User: The target is the Hpt domain-containing protein from Phaeodactylibacter luteus.

Target sequence: MPAAKRLKPLPANCNGNITWPPKKGANKPKMSDFEHKKNVLFNLEDLAELVGGDTDMIREILALFLQETPQTLRYLNAAIEQEDYAAMYQAAHKLKSSLKLLKAEAALQLALQTEEEAKKPEERAVGKIRALARALEERTKETIGAIQQSGILQ

Starting binder: DEELLRRLRRFVRKLMRDFREQHPGLYAAAYSGNASPEEQAAIEADPAYREMRRKQRGRIRRTMRRIFQ

Folding the sequences together gives this model.
Amino acid sequence: MPAAKRLKPLPANCNGNITWPPKKGANKPKMSDFEHKKNVLFNLEDLAELVGGDTDMIREILALFLQETPQTLRYLNAAIEQEDYAAMYQAAHKLKSSLKLLKAEAALQLALQTEEEAKKPEERAVGKIRALARALEERTKETIGAIQQSGILQ
Amino acid sequence: DEELLRRLRRFVRKLMRDFREQHPGLYAAAYSGNASPEEQAAIEADPAYREMRRKQRGRIRRTMRRIFQ
Repeated sequence: MPAAKRLKPLPANCNGNITWPPKKGANKPKMSDFEHKKNVLFNLEDLAELVGGDTDMIREILALFLQETPQTLRYLNAAIEQEDYAAMYQAAHKLKSSLKLLKAEAALQLALQTEEEAKKPEERAVGKIRALARALEERTKETIGAIQQSGILQ
Repeated sequence: DEELLRRLRRFVRKLMRDFREQHPGLYAAAYSGNASPEEQAAIEADPAYREMRRKQRGRIRRTMRRIFQ
């Protein structure tokens, strides 16, 4: 049996805009900390607590996100082209759940708005949803890129 | 999905509580932060630890598939 020393350590910067939870005591948040959170591309604090520091499990979860999320974005785009509001809602809801798990705050807010608009479509809703979906895709791809550039999956 | 995550957290907490109660020495060794490389390898090879981790990982995987897929 090989001596499995420990899981490969995560890189020091596991967030696009926020480092992995500091090893030293974190100070109480300030107003500037709240504004900084609005720009967070991803944050793994809650996930790390859930898996008890199992870095291989974190890698599996992030790999699944990277695998599934582009497909969900394509599904959303197709639903928009078909003006299928139920399908738009389904895709936006799934993106919301995925982005919330990773605390991808900017993309999450766009997913929430897209979901809300698709749930109660008003006159001219397709145009608004299309604009929201374009922004959502851009922010989600930024989160995907940040994860890939973090070195976590290597 | 909030309900899925609440159920997952409850499961993991119960699983860890049961492990601690049934294997207190192994639990202490695994989570003290003081295990040598040799001790860590022995912990990871222990059948009780492996079974607990298998259950934990299996439930986590199932929950994540439901969230992402």

All structures and changes in binding here are computed, not measured. What does Pro37Ile + Arg61Glu do to the binder?

Advisor: It is predicted to weaken binding greatly. The binder's Arg61 forms a salt bridge with target Glu60, whereas glutamate, though still against target Met57, puts like charges together. Position 37 has no steady contact either way, so the charge reversal is the likelier cause.

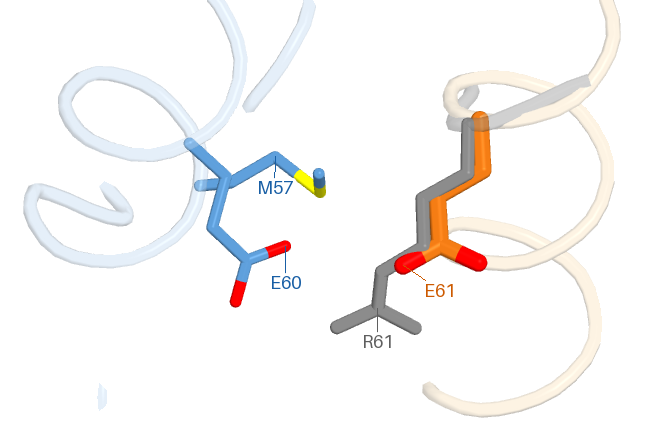
Arg61Glu beside target Met57 and Glu60, with the old side chain gray, the new one orange and target residues blue. Here and below, any dashes link polar atoms that lie close in one sampled model; the text counts only contacts that most of the models share.

User: What about Glu2Tyr + Glu44Tyr + Arg53His?

Advisor: Predicted binding is reduced. The binder's Tyr2 lies against target Lys96, Ser97 and Lys100, its Tyr44 meets target Met1, and its His53 hydrogen-bonds to target Asp54. The pose shifts, and these contacts may not repay the lost salt bridges to Lys100 and Asp54.

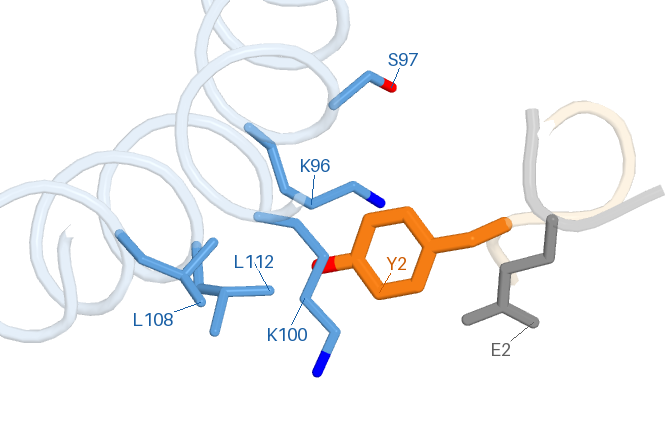
Glu2Tyr near target Lys96, Ser97 and Lys100.

User: And Arg53His + Arg61Ala + Arg65Ser?

Advisor: Predicted affinity falls sharply. The binder's His53 again trades a salt bridge to target Asp54 for a hydrogen bond, while its Ala61 reaches neither Met57 nor Glu60 on the target. Binder position 65 only grazes the target either way, so the other replacements probably matter more.

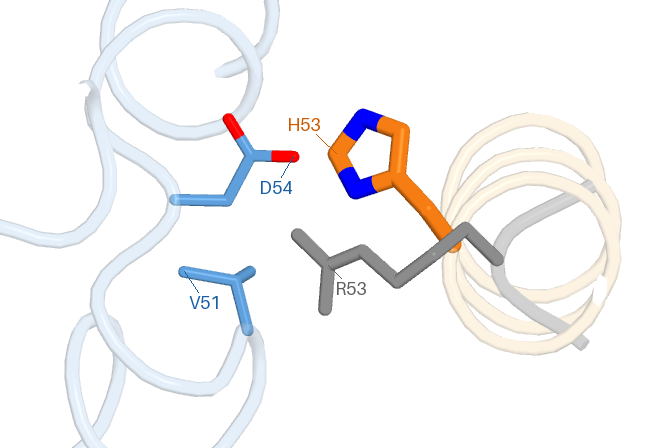
Arg53His with target Val51 and Asp54.

User: How does Arg53Lys + Gln69Glu fare?

Advisor: It is predicted to be neutral, so the starting binder remains the working design. Its Lys53 preserves the salt bridge to target Asp54. Its Glu69 brings a like charge near target Glu68 but keeps the backbone hydrogen bond to target Lys94, and the chain end may be flexible enough to tolerate this.

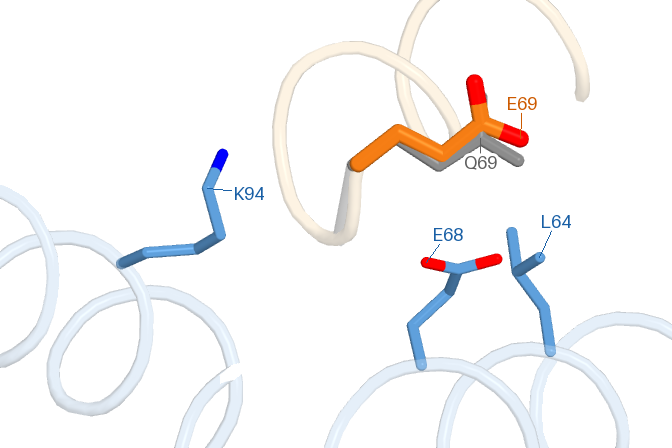
Gln69Glu among target Leu64, Glu68 and Lys94.

User: What happens with Tyr31Phe + Arg59Ala?

Advisor: This pair is predicted to strengthen binding and enters the working design. Neither old residue has a steady target contact, and the new Phe31 only brushes target Gly52, so direct contacts don't explain the gain. Elsewhere, binder Val12 meets target Leu50 and binder Arg13 pairs with target Glu49. The binder's Arg53 exchanges its salt bridge for a hydrogen bond to the backbone of target Val51.

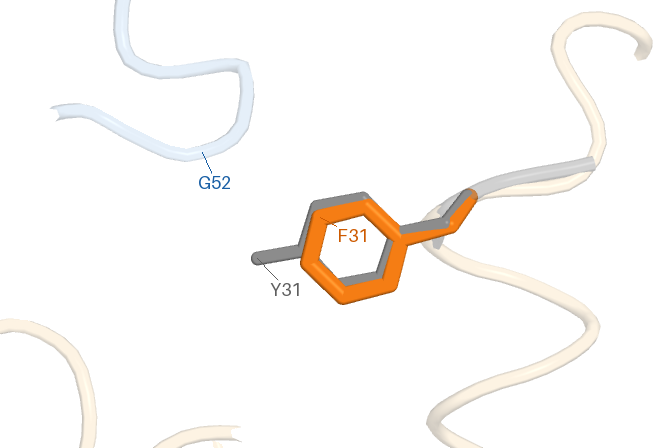
Tyr31Phe near target Gly52, with the old binder laid onto the new pose.

User: From there, what does Arg53Thr + Gln56Lys + Met64Trp do?

Advisor: The result is predicted to bind worse. Binder Thr53 loses arginine's hydrogen bonds to the target backbone, although Lys56 gains a salt bridge to target Asp54. The binder's Met64 rests against target Ile61 and Leu101; tryptophan leaves Leu101 for target Leu64 and a hydrogen bond to Glu68. Its bulk may contribute to the accompanying shift in pose.

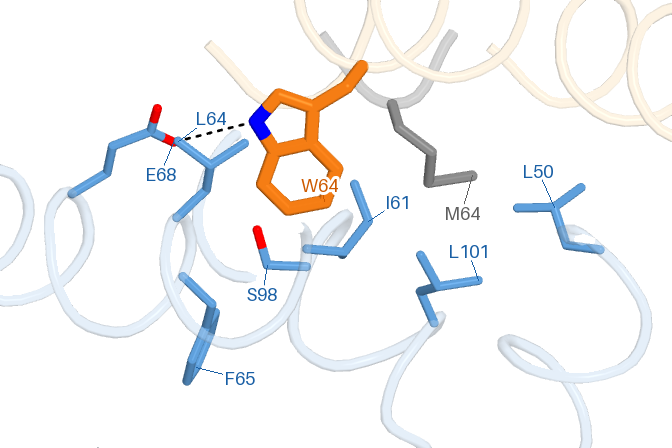
Met64Trp amid target Ile61, Leu64, Glu68 and Leu101.

User: And Glu2Asp + Tyr49Phe?

Advisor: Predicted binding is essentially unchanged, and the pair is not kept. Binder Asp2 retains the salt bridge to target Lys100, suggesting that charge matters more than length there. Binder position 49 makes no lasting contact with either ring.

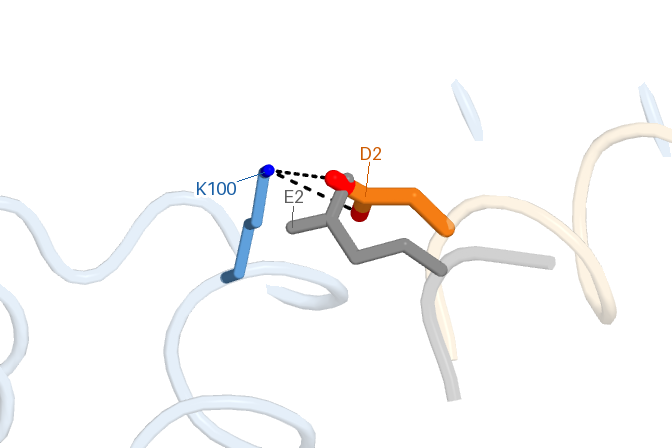
Glu2Asp beside target Lys100.

User: What comes of Leu5Ile + Leu15Ser + Ser32Gly?

Advisor: Predicted affinity rises, and all three join the working design. Binder residue 5 moves from target Leu101 to Leu50, while positions 15 and 32 have no steady contact before or after. In the shifted pose, binder Arg9 forms a salt bridge with target Glu49, and binder Met16 settles against target Trp20 and Gly52. This reseating may explain the gain, but no single replacement can be credited.

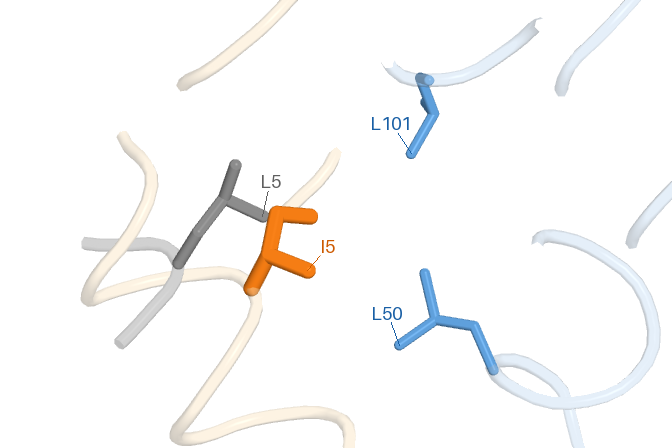
Leu5Ile with target Leu50 and Leu101.

User: How about Leu8Phe + Arg13Asp + Glu44Tyr?

Advisor: This round is predicted to be strongly deleterious. Binder Phe8 keeps leucine's contact with target Leu50 and position 44 stays peripheral, but Asp13 gives up the salt bridge to target Glu49. The pose shifts, and the binder's Met16 and Phe31 leave target Trp20. The lost charge pair and nonpolar contacts plausibly both contribute.

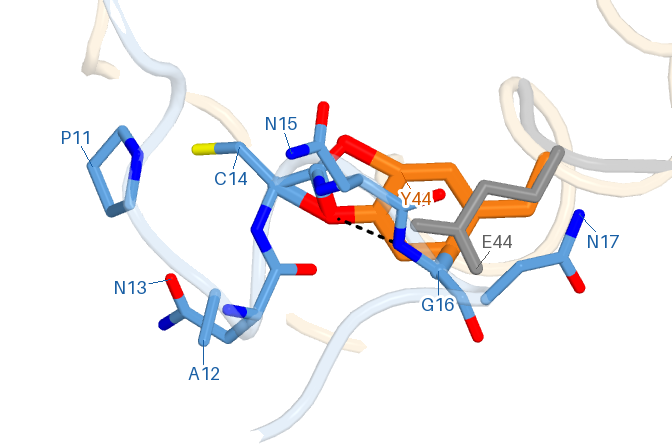
Glu44Tyr near target Pro11 through Asn17, with the old binder laid onto the new pose.

User: What does Ile5Tyr + Gln56Trp give?

Advisor: A design predicted to bind much worse. Both rings find contacts: binder Tyr5 spans target Leu50 and Leu101, and binder Trp56 leans on target Val51, which glutamine only skims. However, the binder moves, separating its Arg9 from target Glu49 and its Met16 from target Trp20 and Gly52. Making room for the rings may cost more than they add.

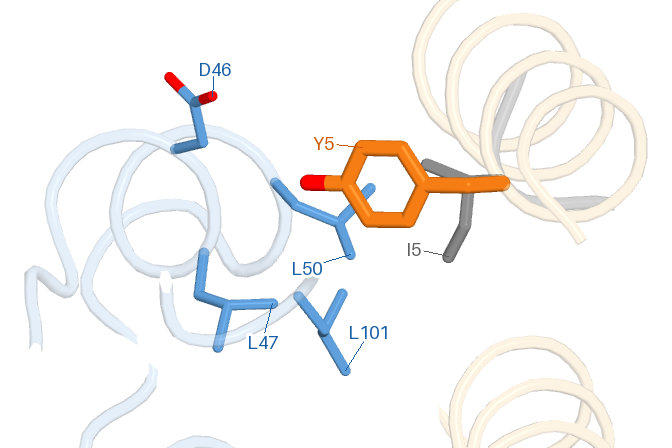
Ile5Tyr among target Asp46, Leu47, Leu50 and Leu101.

User: And Ile5Met + Arg9Asn + Gln40Arg?

Advisor: Predicted affinity falls. Binder residue 5 switches from target Leu50 back to Leu101, asparagine at 9 cannot form the salt bridge to target Glu49, and arginine at 40 loses glutamine's contact with target Ala3. The binder also comes away from target Trp20. Any of these changes could contribute.

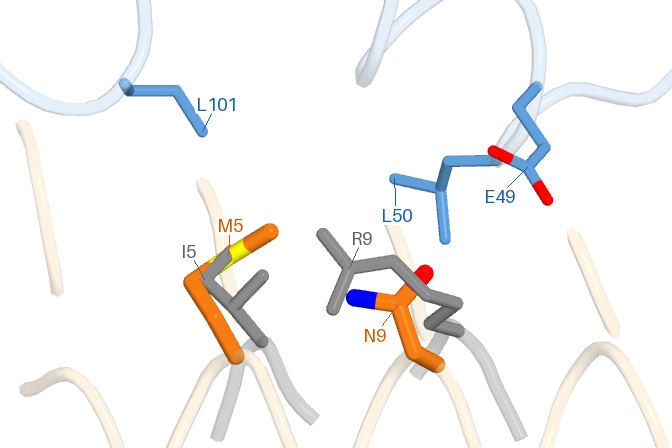
Ile5Met + Arg9Asn with target Glu49, Leu50 and Leu101.

User: What is the effect of Met64Gln + Ile67Val?

Advisor: It is predicted to weaken binding. The binder's polar Gln64 touches target Leu64 instead of Ile61 and Leu101, and its shorter Val67 scarcely reaches target Ser97. Neighboring binder Phe68 also loses target Leu64 and Phe65, which suggests a looser fit across this hydrophobic patch.

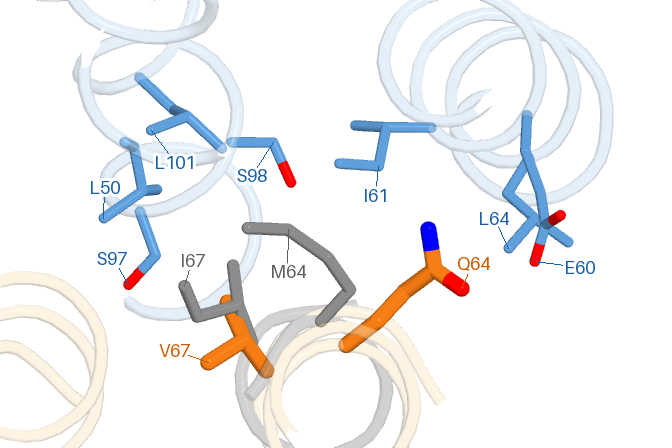
Met64Gln + Ile67Val facing target Ile61, Leu64, Ser97 and Leu101.

User: What about Arg61Asn + Ile67Val + Phe68Lys?

Advisor: Predicted binding is greatly reduced. The binder cannot be placed reliably, so its new contacts are unknown. In the working design, its Arg61 pairs with target Glu60, its Ile67 touches target Ser97, and its Phe68 nestles among target Ile61, Leu64, Phe65, Ser98 and Leu101. Removing a salt bridge while bringing a charge to that largely nonpolar site is probably costly.

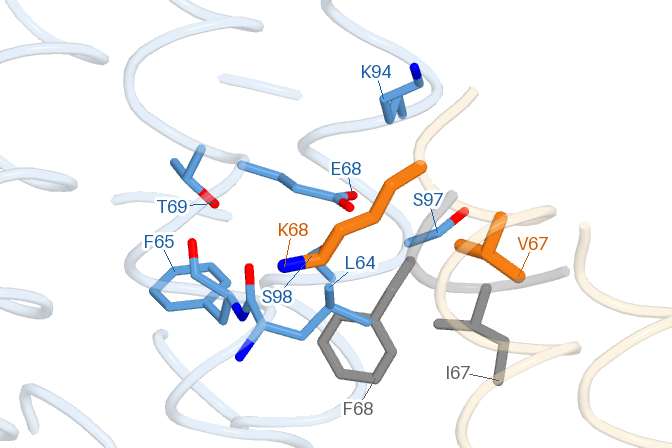
Ile67Val + Phe68Lys with target Leu64, Phe65, Ser97 and Ser98.

User: How does Ala29Met + Arg57Lys + Arg61Asn turn out?

Advisor: Predicted affinity drops steeply. Binder Lys57 still touches target Met57 but lacks arginine's salt bridges to target Asp54 and Asp56, and binder Asn61 loses the one to target Glu60. Position 29 stays out of steady contact. The pose shifts, perhaps because the binder is no longer anchored to this acidic stretch.

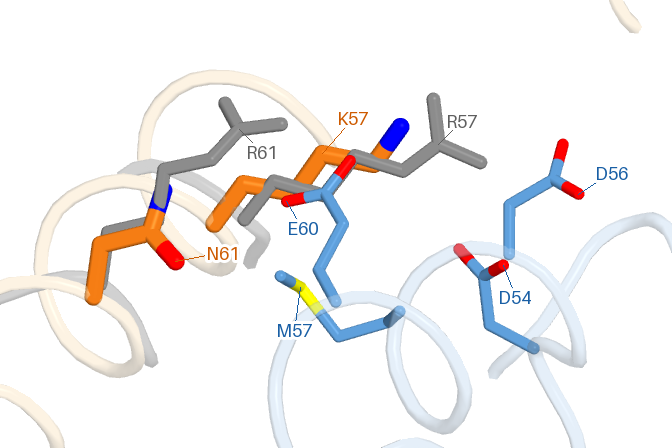
Arg57Lys + Arg61Asn opposite target Asp54, Asp56, Met57 and Glu60.

User: And Asp1Ser + Ala30Ile?

Advisor: That is predicted to be deleterious. Binder Ser1 loses aspartate's hydrogen bond to target Ser97, and binder Ile30 gains only a glancing contact with target Lys23. The pose shifts and binder Ile5 leaves target Leu50, so that hydrogen bond may help position the first helix.

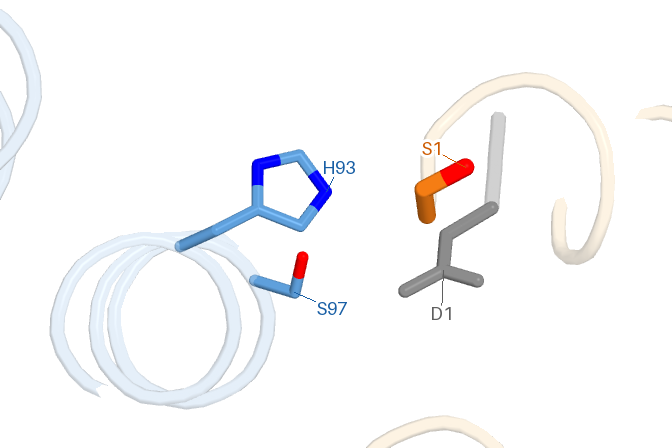
Asp1Ser near target His93 and Ser97.

User: What does Gln40Met + Arg53Glu + Arg61Glu do?

Advisor: It is predicted to weaken binding severely. The binder's Glu53 and Glu61 face target Asp54 and Glu60, likely turning attraction into repulsion. Its residue 40 loses target Ala3, and in the altered pose its first helix gives up contacts with target Trp20, Glu49 and Leu50.

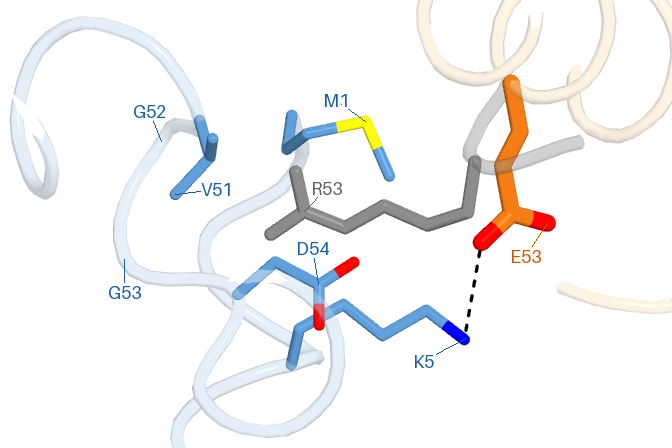
Arg53Glu beside target Val51, Gly52, Gly53 and Asp54.

User: Which design is best overall, and what does this target want from a binder?

Advisor: The best is the working design from round eight, carrying Leu5Ile + Leu15Ser + Tyr31Phe + Ser32Gly + Arg59Ala. It is predicted to bind better than the start, with a confidently modelled interface.

Final binder: DEELIRRLRRFVRKSMRDFREQHPGLYAAAFGGNASPEEQAAIEADPAYREMRRKQRGAIRRTMRRIFQ

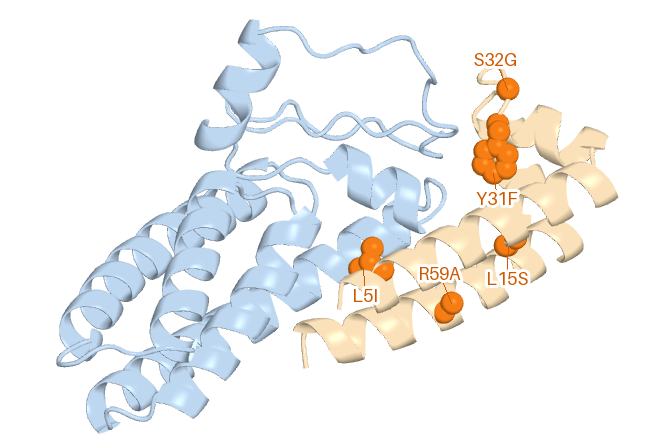
The whole final complex, with the target pale blue, the binder pale orange and side chains that differ from the start as orange spheres.

The predictions favor positive charges on the binder's fourth helix: Arg53, Arg57 and Arg61, facing the target's acidic Asp54, Asp56 and Glu60. Lysine appears tolerated at 53. Further along, they favor nonpolar Ile60, Met64, Ile67 and Phe68 against the target surface around Met57, Ile61, Ser97 and Leu101.

Near the binder's start, they favor Asp1 bonding to target Ser97, an acidic residue at 2 for target Lys100, aliphatic Ile5 and Leu8 on target Leu50, and Arg9 and Arg13 for target Glu49. The binder's Met16 and Phe31 add nonpolar contact with target Trp20.

Because every round combines replacements, these individual preferences are inferences. The predictions argue against acidic side chains facing the target's acidic patches, removing binder Arg61, polar residues at binder positions 64 and 68, and bulky rings at 5, 56 or 64, whose new contacts come with losses elsewhere.